# Substitutions in a minibinder against a DUF6292 protein

The starting design was a helical minibinder of 77 residues, which laid its second helix across the strands and acidic loops of a DUF6292 domain-containing protein from Pseudonocardiaceae.

Target sequence: MPARRPQTLDAVWDYLAEVTAALGVGLESCTVDHDSPVSAYVALDERLPRHPERDVALLWDEIHGWAVAIETHSGEDLIVLRYLGGNTATPPPGRVARFVKALRENDDSVGQLTPPALPAAQS

Starting binder sequence: MTFRERLLSFPGDPDANPDKAARVLRYRFRKYPEAREAARRIRRYIRENDMSSPEARRRVREMLAEEIDRLEELERQ

This is the structural model for those sequences.
Amino acid sequence: MPARRPQTLDAVWDYLAEVTAALGVGLESCTVDHDSPVSAYVALDERLPRHPERDVALLWDEIHGWAVAIETHSGEDLIVLRYLGGNTATPPPGRVARFVKALRENDDSVGQLTPPALPAAQS
Amino acid sequence: MTFRERLLSFPGDPDANPDKAARVLRYRFRKYPEAREAARRIRRYIRENDMSSPEARRRVREMLAEEIDRLEELERQ
């Protein structure tokens, strides 16, 4: 997979297939939204120790990359907890998996609270 | 592969978690209140039934297929 954010639907799905494999989830766990910017949702099985009653998801978009979010009780909204950060919207799948694992272990030093300033997306 | 095909692939994998498919359905059609209600019904069925049962997993697949069809029709209107 290229290190840069994908531009086409096929490229986004190819990248997501690799990320979902690294996370141990199937394709039924994700979907892609083709609006601008292109974005994706990945449902995760395990909850976070700090939010044990909330479903957890990964969000991705081509501007800000990956984020971990919790779903509200009603499922109407997602609340972003942390962005992965770094310098690319499409980091290697292993880095995404390690980010999720670290958050499950209450490692507050991973990621960042604010949307990352990616070189191509910085205005 | 279509959204429908991806979402319904879990019945062929005994380790797949159908609860996630219901959540994905809810997200995909999040513009429509009907999607939240559909996901709630499916997730309730999952909680109340033994998902190691092939019959229960087949029923969840049927429920997902029915709701996808309904939500796609709403989207076309």
């Amino acid at each position: 997979m290229p290190a840069r954010r994908p531009q086409t639907l096929d490229a986004v799905w190819d990248y997501l297939a690799e990320v979902t494999a690294a996370l141990g989830v199937g394709l039924e766990s994700c979907t892609v939204d083709h609006d601008s910017p292109v974005s994706a949702y990945v449902a995760l099985d395990e909850r976070l120790p700090r939010h044990p009653e909330r479903d957890v998801a990964l969000l991705w978009d081509e501007i800000h990359g990956w984020a971990v979010a919790i779903e509200t009780h009603s499922g109407e909204d997602l609340i972003v907890l942390r962005y992965l950060g770094g310098n690319t919207a499409t980091p290697p799948p292993g880095r995404v998996a390690r980010f999720v694992k670290a958050l499950r272990e209450n490692d507050d030093s991973v990621g960042q609270l604010t949307p990352p300033a990616l070189p191509a997306a910085q205005s | 592969m279509t959204f429908r095909e991806r979402l319904l692939s879990f019945p062929g994998d005994p380790d797949a978690n159908p609860d996630k498919a219901a959540r994905v359905l809810r997200y995909r059609f999040r513009k429509y209140p009907e999607a939240r209600e559909a996901a709630r019904r499916i997730r309730r069925y999952i909680r109340e039934n033994d998902m190691s049962s092939p019959e229960a997993r087949r029923r969840v697949r049927e429920m997902l297929a029915e709701e996808i069809d309904r939500l796609e029709e709403l989207e076309r209107q």

On helix 2 of the binder, K20, R23 and R26 formed salt bridges with the target's D45, D55 and E71, while V24 and Y27 rested against target T31 and Y41. Helix 1 flanked this core with R6 and F10, and helix 3 with R36 and R43. All structures and effects described here came from computational prediction of the interface, and none was measured.

Each design was compared with the baseline, the best design up to that point. Residues belong to the binder unless assigned to the target.

## V24A and R26L

V24A shortened a valine lying against target S29, T31 and Y41, and R26L removed an arginine paired with target D55 and E71. The design ranked worse. The binder shifted, A24 no longer reached target T31, and L26 found no stable partner. Either substitution could have been responsible.

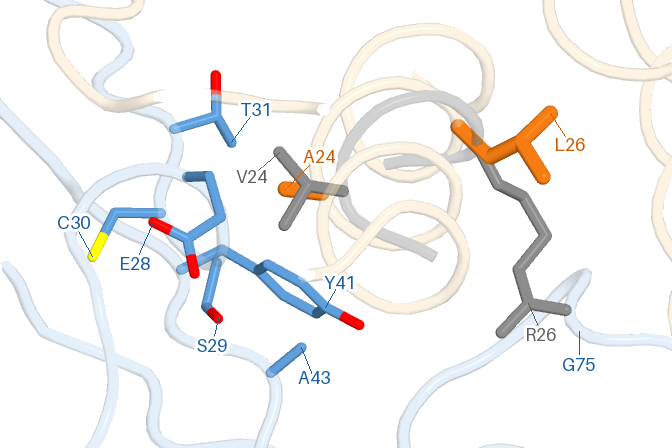
V24A and R26L near target S29, T31, Y41 and G75, with old side chains gray, new ones orange and target residues blue. These views use one predicted model apiece and draw its polar contacts as dashes; the text counts only contacts that most of the models share.

## A16G and R23L

A16G altered a loop residue grazing target E28. R23L replaced an arginine that bridged to target D55 and E71 and hydrogen-bonded to the backbone of target L44 and V56. Computed binding was essentially unchanged. L23 still lay against target A43 and D55, suggesting that packing mattered more here than the polar network.

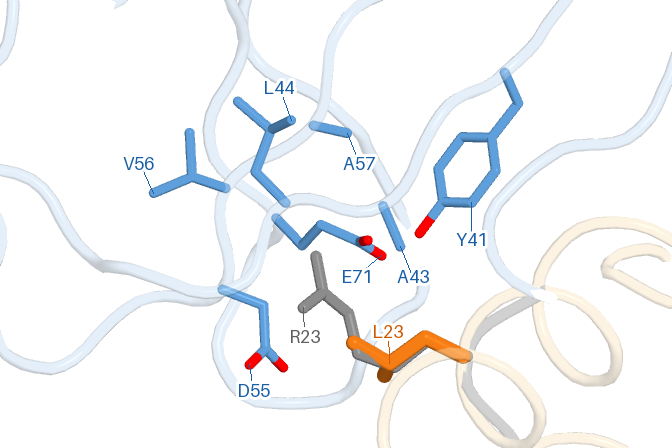
R23L among target A43, D55 and E71.

## Y27R

Y27R replaced a tyrosine touching target T31, Y41 and L78. The predicted effect was positive, and this design became the baseline. R27 kept the contacts with target T31 and Y41. Its long side chain probably preserved packing while adding a charge suited to the acidic surface, although it formed no salt bridge.

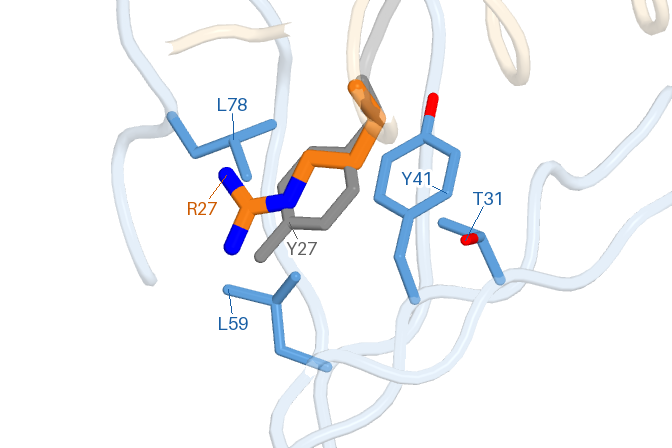
Y27R beside target T31, Y41 and L78.

## A16T and I46V

A16T in the loop and I46V in helix 3 changed residues with no persistent target contact. The design ranked level with the baseline. T16 only brushed target E28, and N17 lost its hydrogen bond to target D45 at no evident cost.

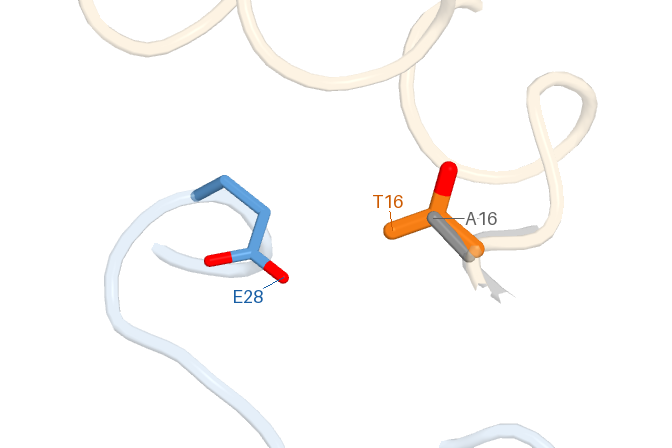
A16T near target E28.

## A16T and A56V

A16T was next paired with A56V in helix 4, where the alanine also lacked a target partner. Computed binding held steady. Neither new side chain engaged the target, which may explain the tolerance.

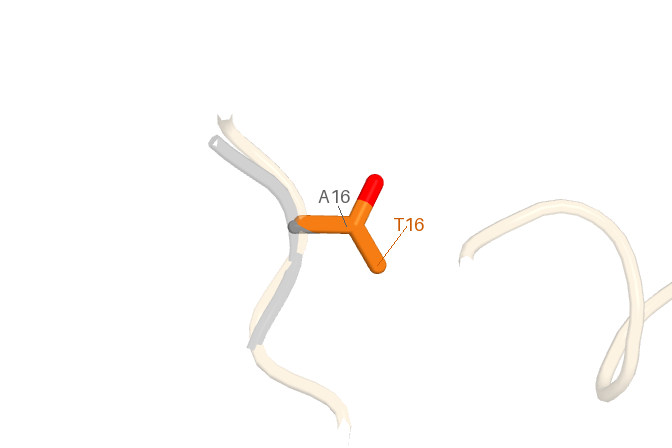
A16T, with no target residue close enough to show.

## Y45F

Y45F removed the hydroxyl from a helix 3 tyrosine outside the interface. The predicted effect was neutral, and F45 likewise stayed clear of the target.

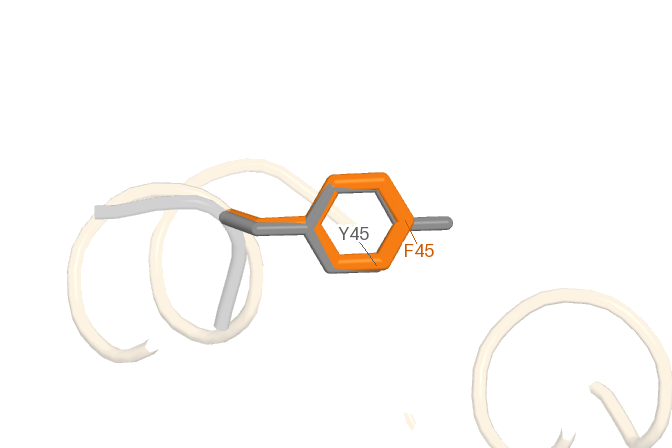
Y45F, with no target residue nearby.

## P18A and S52D

P18A, at the start of helix 2, and S52D, in a loop, replaced residues without lasting target contacts. The ranking hardly moved. Neither replacement gained a partner, while R6 parted from target E28 and N17 lost its bond to target D45.

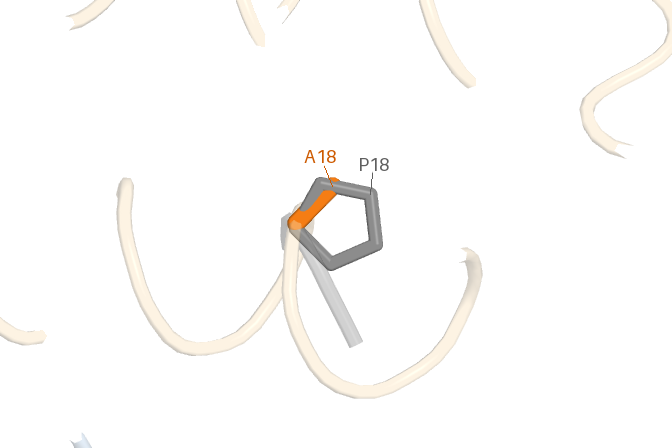
P18A, with no target residue in view.

## V24E and R36K

V24E put an acid in place of the valine touching target S29, and R36K replaced an arginine paired with target E76. Computed binding went down sharply. K36 kept the salt bridge, while E24 hydrogen-bonded to target T31 and pressed against target S29 and Y41. Partly burying a carboxylate against an acidic target was the likelier cause, though it was not tested alone.

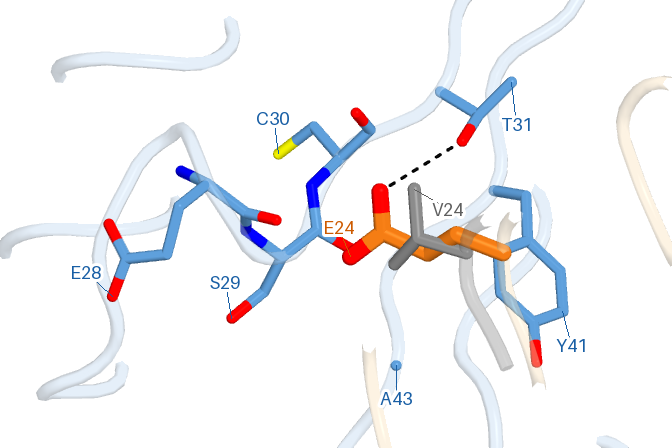
V24E beside target S29, T31 and Y41.

## K20Y

K20Y exchanged a lysine that hydrogen-bonded to target S29 and formed a salt bridge with target D45. The substitution was computed to be unfavorable. Y20 touched target V25, S29, A43 and L44 and bonded to the backbone of target D45, but R6 lost contact with target L27 and E28. The rigid ring may have fitted only at the expense of helix 1.

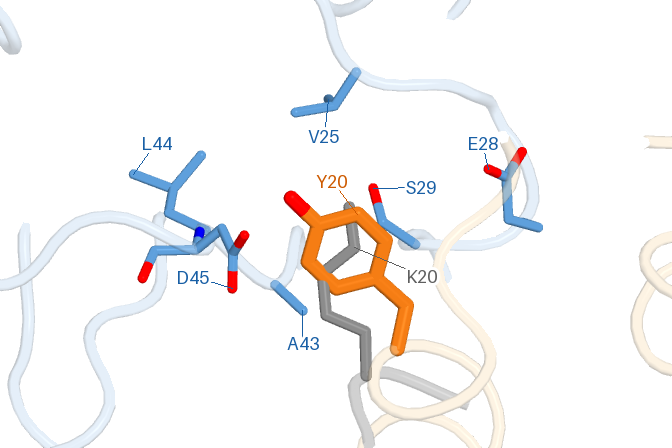
K20Y among target V25, S29, A43 and D45.

## F3W

F3W enlarged a helix 1 residue that skimmed target T31. Predicted binding stayed about the same. W3 made only glancing contact with target C30 and T31, apparently too peripheral for the larger ring to matter.

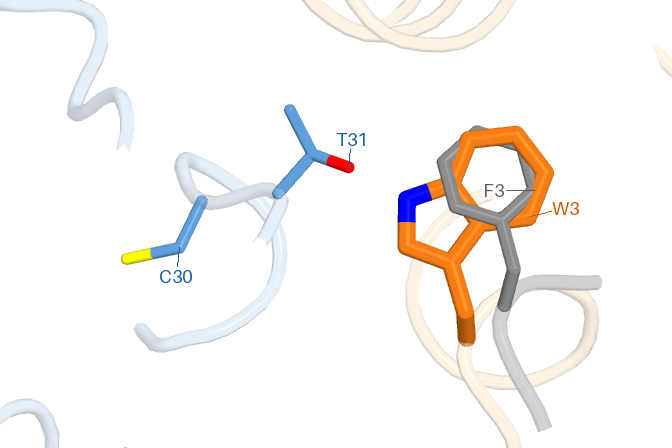
F3W near target C30 and T31.

## K20M and R26I

K20M and R26I removed two positive charges, paired with target D45 and E71 respectively. Together they were predicted to stabilize the complex, and both joined Y27R in the baseline. M20 lay along target A43, L44 and D45, and I26 against target G75. R27 now reached target L78 and the backbone of target E76, whose side chain paired with R40. Exposed salt bridges often yield little because water competes for both partners, so nonpolar packing may have been worth more.

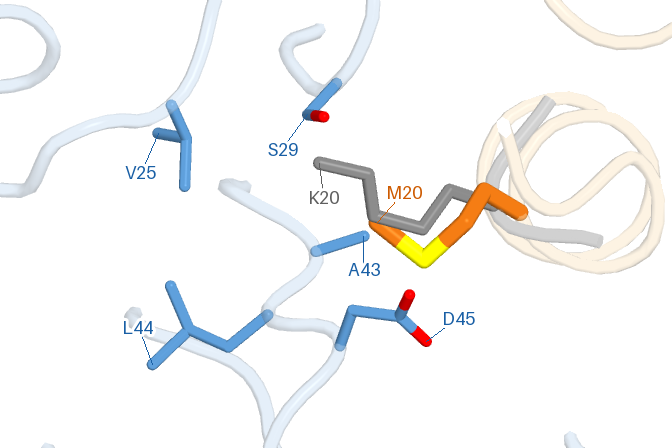
K20M beside target A43, L44 and D45.

## P18A

P18A was now made alone, at a proline that still had no steady target contact. The design ranked far worse. A18 made no contact either, but F10 left target E28 and S29, and N17 lost its bond to target D45. Proline may have shaped the preceding loop and so positioned helix 1. Any such role depended on context, since P18A had been tolerated alongside S52D on the previous baseline.

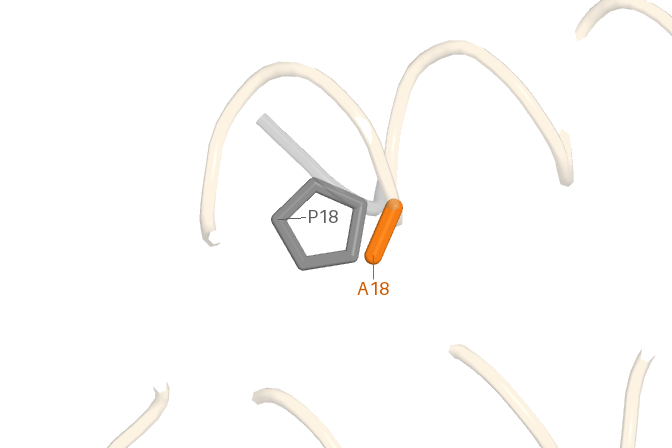
P18A, with no target residue within drawing distance.

## F10M and I26R

F10M replaced the ring resting on target E28 and S29, and I26R restored arginine where isoleucine touched target G75. Computed binding went down. R26 regained its salt bridge with target E71, but M10 retained only target E28, and R6 lost its hold on target L27 and E28. This design could not separate the two effects.

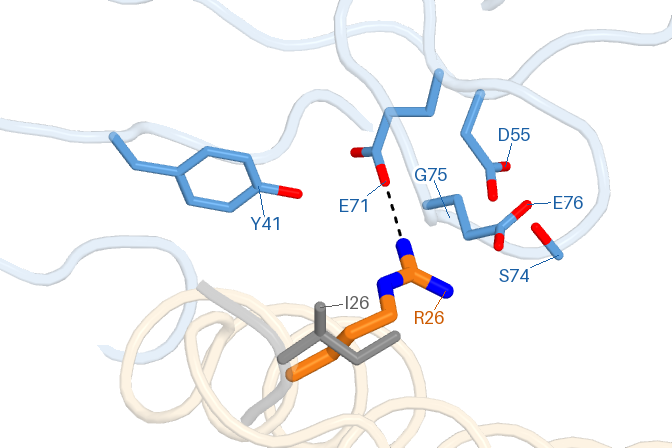
I26R near target D55, E71 and G75.

## M20K and A56V

M20K restored lysine where methionine lay along target A43, L44 and D45, and A56V changed a site outside the interface. The pair was predicted to destabilize the complex. K20 recovered its bonds to target S29 and D45, while F10 slipped off target S29. Because A56V had been tolerated earlier, the loss of methionine was the likelier cause.

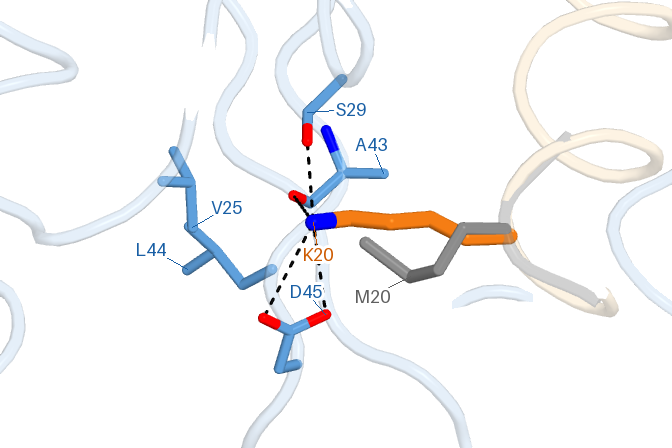
M20K among target S29, A43 and D45.

## A16T and I26R

A16T changed an alanine with no steady partner, and I26R replaced the isoleucine on target G75. The predicted effect was negative. T16 met target E28 and R26 paired with target E71, but R27 lost its bond to the backbone of target E76. The earlier neutrality of A16T suggested that isoleucine suited position 26 better than arginine on this baseline.

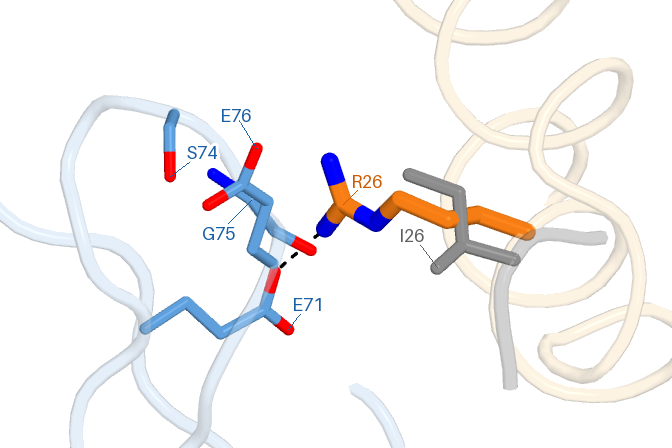
I26R beside target E71, G75 and E76.

## R27S

R27S shortened the arginine that touched target Y41 and L78 and bonded to the backbone of target E76. Computed binding fell. S27 hydrogen-bonded to target T31 and still touched target Y41, but it was probably too short to replace the more distant contacts, and it carried no charge.

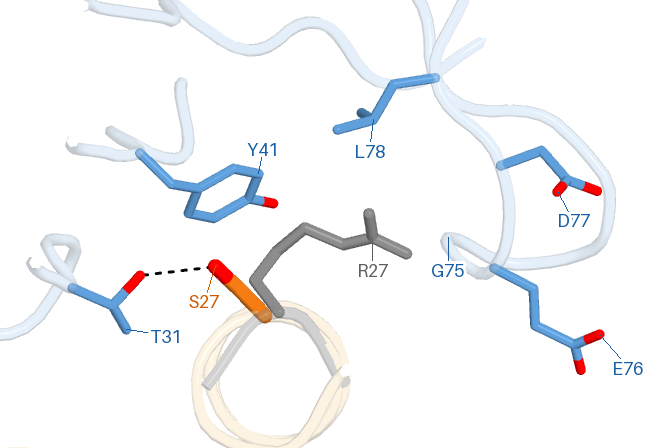
R27S among target T31, Y41, E76 and L78.

## F10Y and I26M

F10Y added a hydroxyl to the ring on target E28 and S29, and I26M replaced the branched side chain on target G75. The combination was computed to be unfavorable. Y10 moved to target L27 and E28, which R6 no longer contacted, and M26 touched target G75 and E76. Tyrosine may have displaced R6, although a cost from methionine could not be excluded.

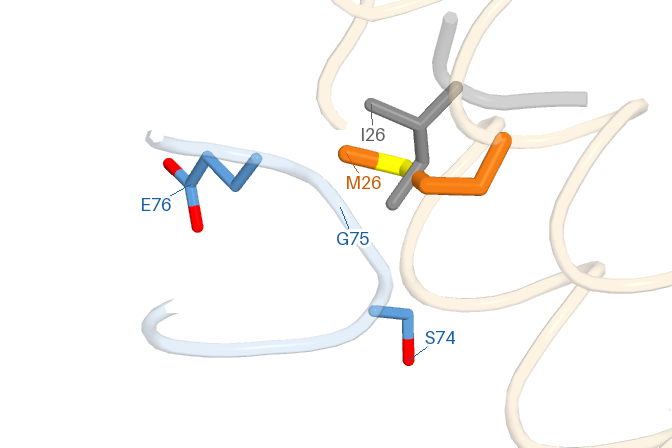
I26M beside target S74, G75 and E76.

## D19Y and R43Y

D19Y removed a negative charge close to target D55, while R43Y removed a salt bridge to that same aspartate. The design ranked worse. Y19 found no stable partner, and Y43 retained a hydrogen bond to the backbone of target S74. Losing the bridge may have outweighed any relief from repulsion.

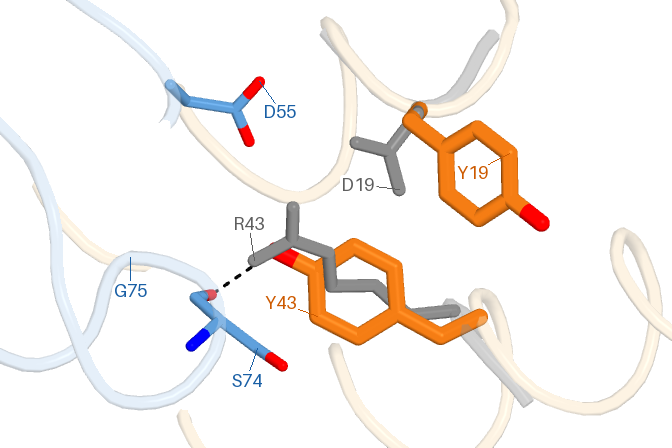
D19Y and R43Y near target D55, S74 and G75.

## F10M

F10M alone replaced the phenylalanine against target E28 and S29. It was predicted to destabilize the complex. M10 touched only target E28, and R6 lost its bond to the backbone of target L27. The flat phenyl ring probably covered this helical patch better than a flexible chain could.

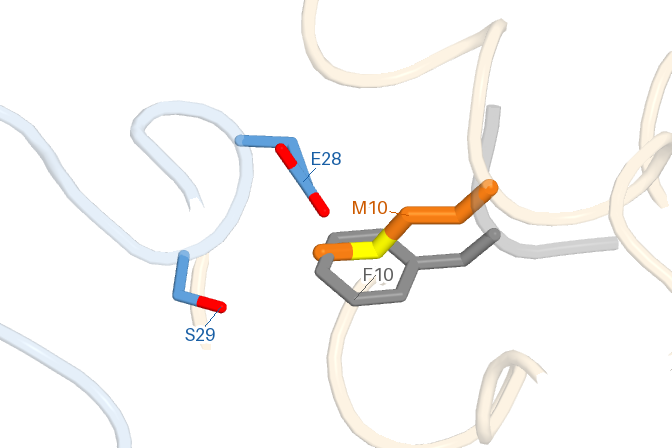
F10M beside target E28 and S29.

## The design carrying K20M, R26I and Y27R

The best design overall carried three substitutions, all on helix 2. It ranked better than the starting design, and its interface was predicted with confidence.

Final binder sequence: MTFRERLLSFPGDPDANPDMAARVLIRRFRKYPEAREAARRIRRYIRENDMSSPEARRRVREMLAEEIDRLEELERQ

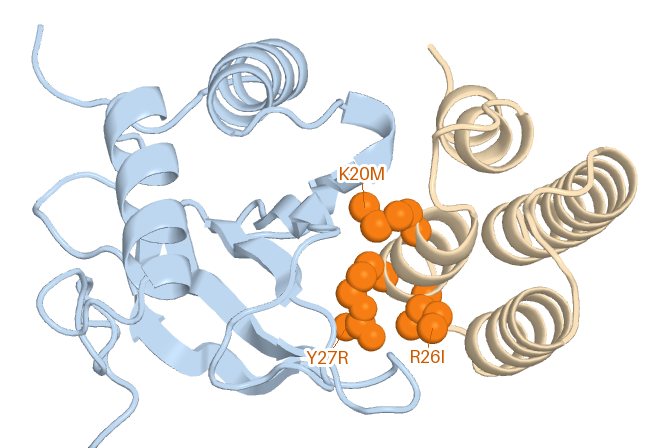
The final complex, with the target pale blue, the binder pale orange and the side chains from K20M, R26I and Y27R as orange spheres.

The predictions favored a central helix combining nonpolar packing with selected positive charges: flexible methionine at position 20 against target A43 to D45, isoleucine at 26 against target G75, and arginine at 27 reaching target Y41, E76 and L78. Valine remained the preferred residue at 24, although support for it, as for M20 and I26, came from paired substitutions. R23 made many polar contacts, yet leucine was tolerated there in the starting design.

On the flanks, the predictions favored keeping phenylalanine at 10, with R6 seated beside it, proline at 18, and probably arginine at 43 opposite target D55. They argued against tyrosine at 20, serine at 27, methionine at 10 and, less directly, an acid at 24 or a return to salt bridges at 20 and 26.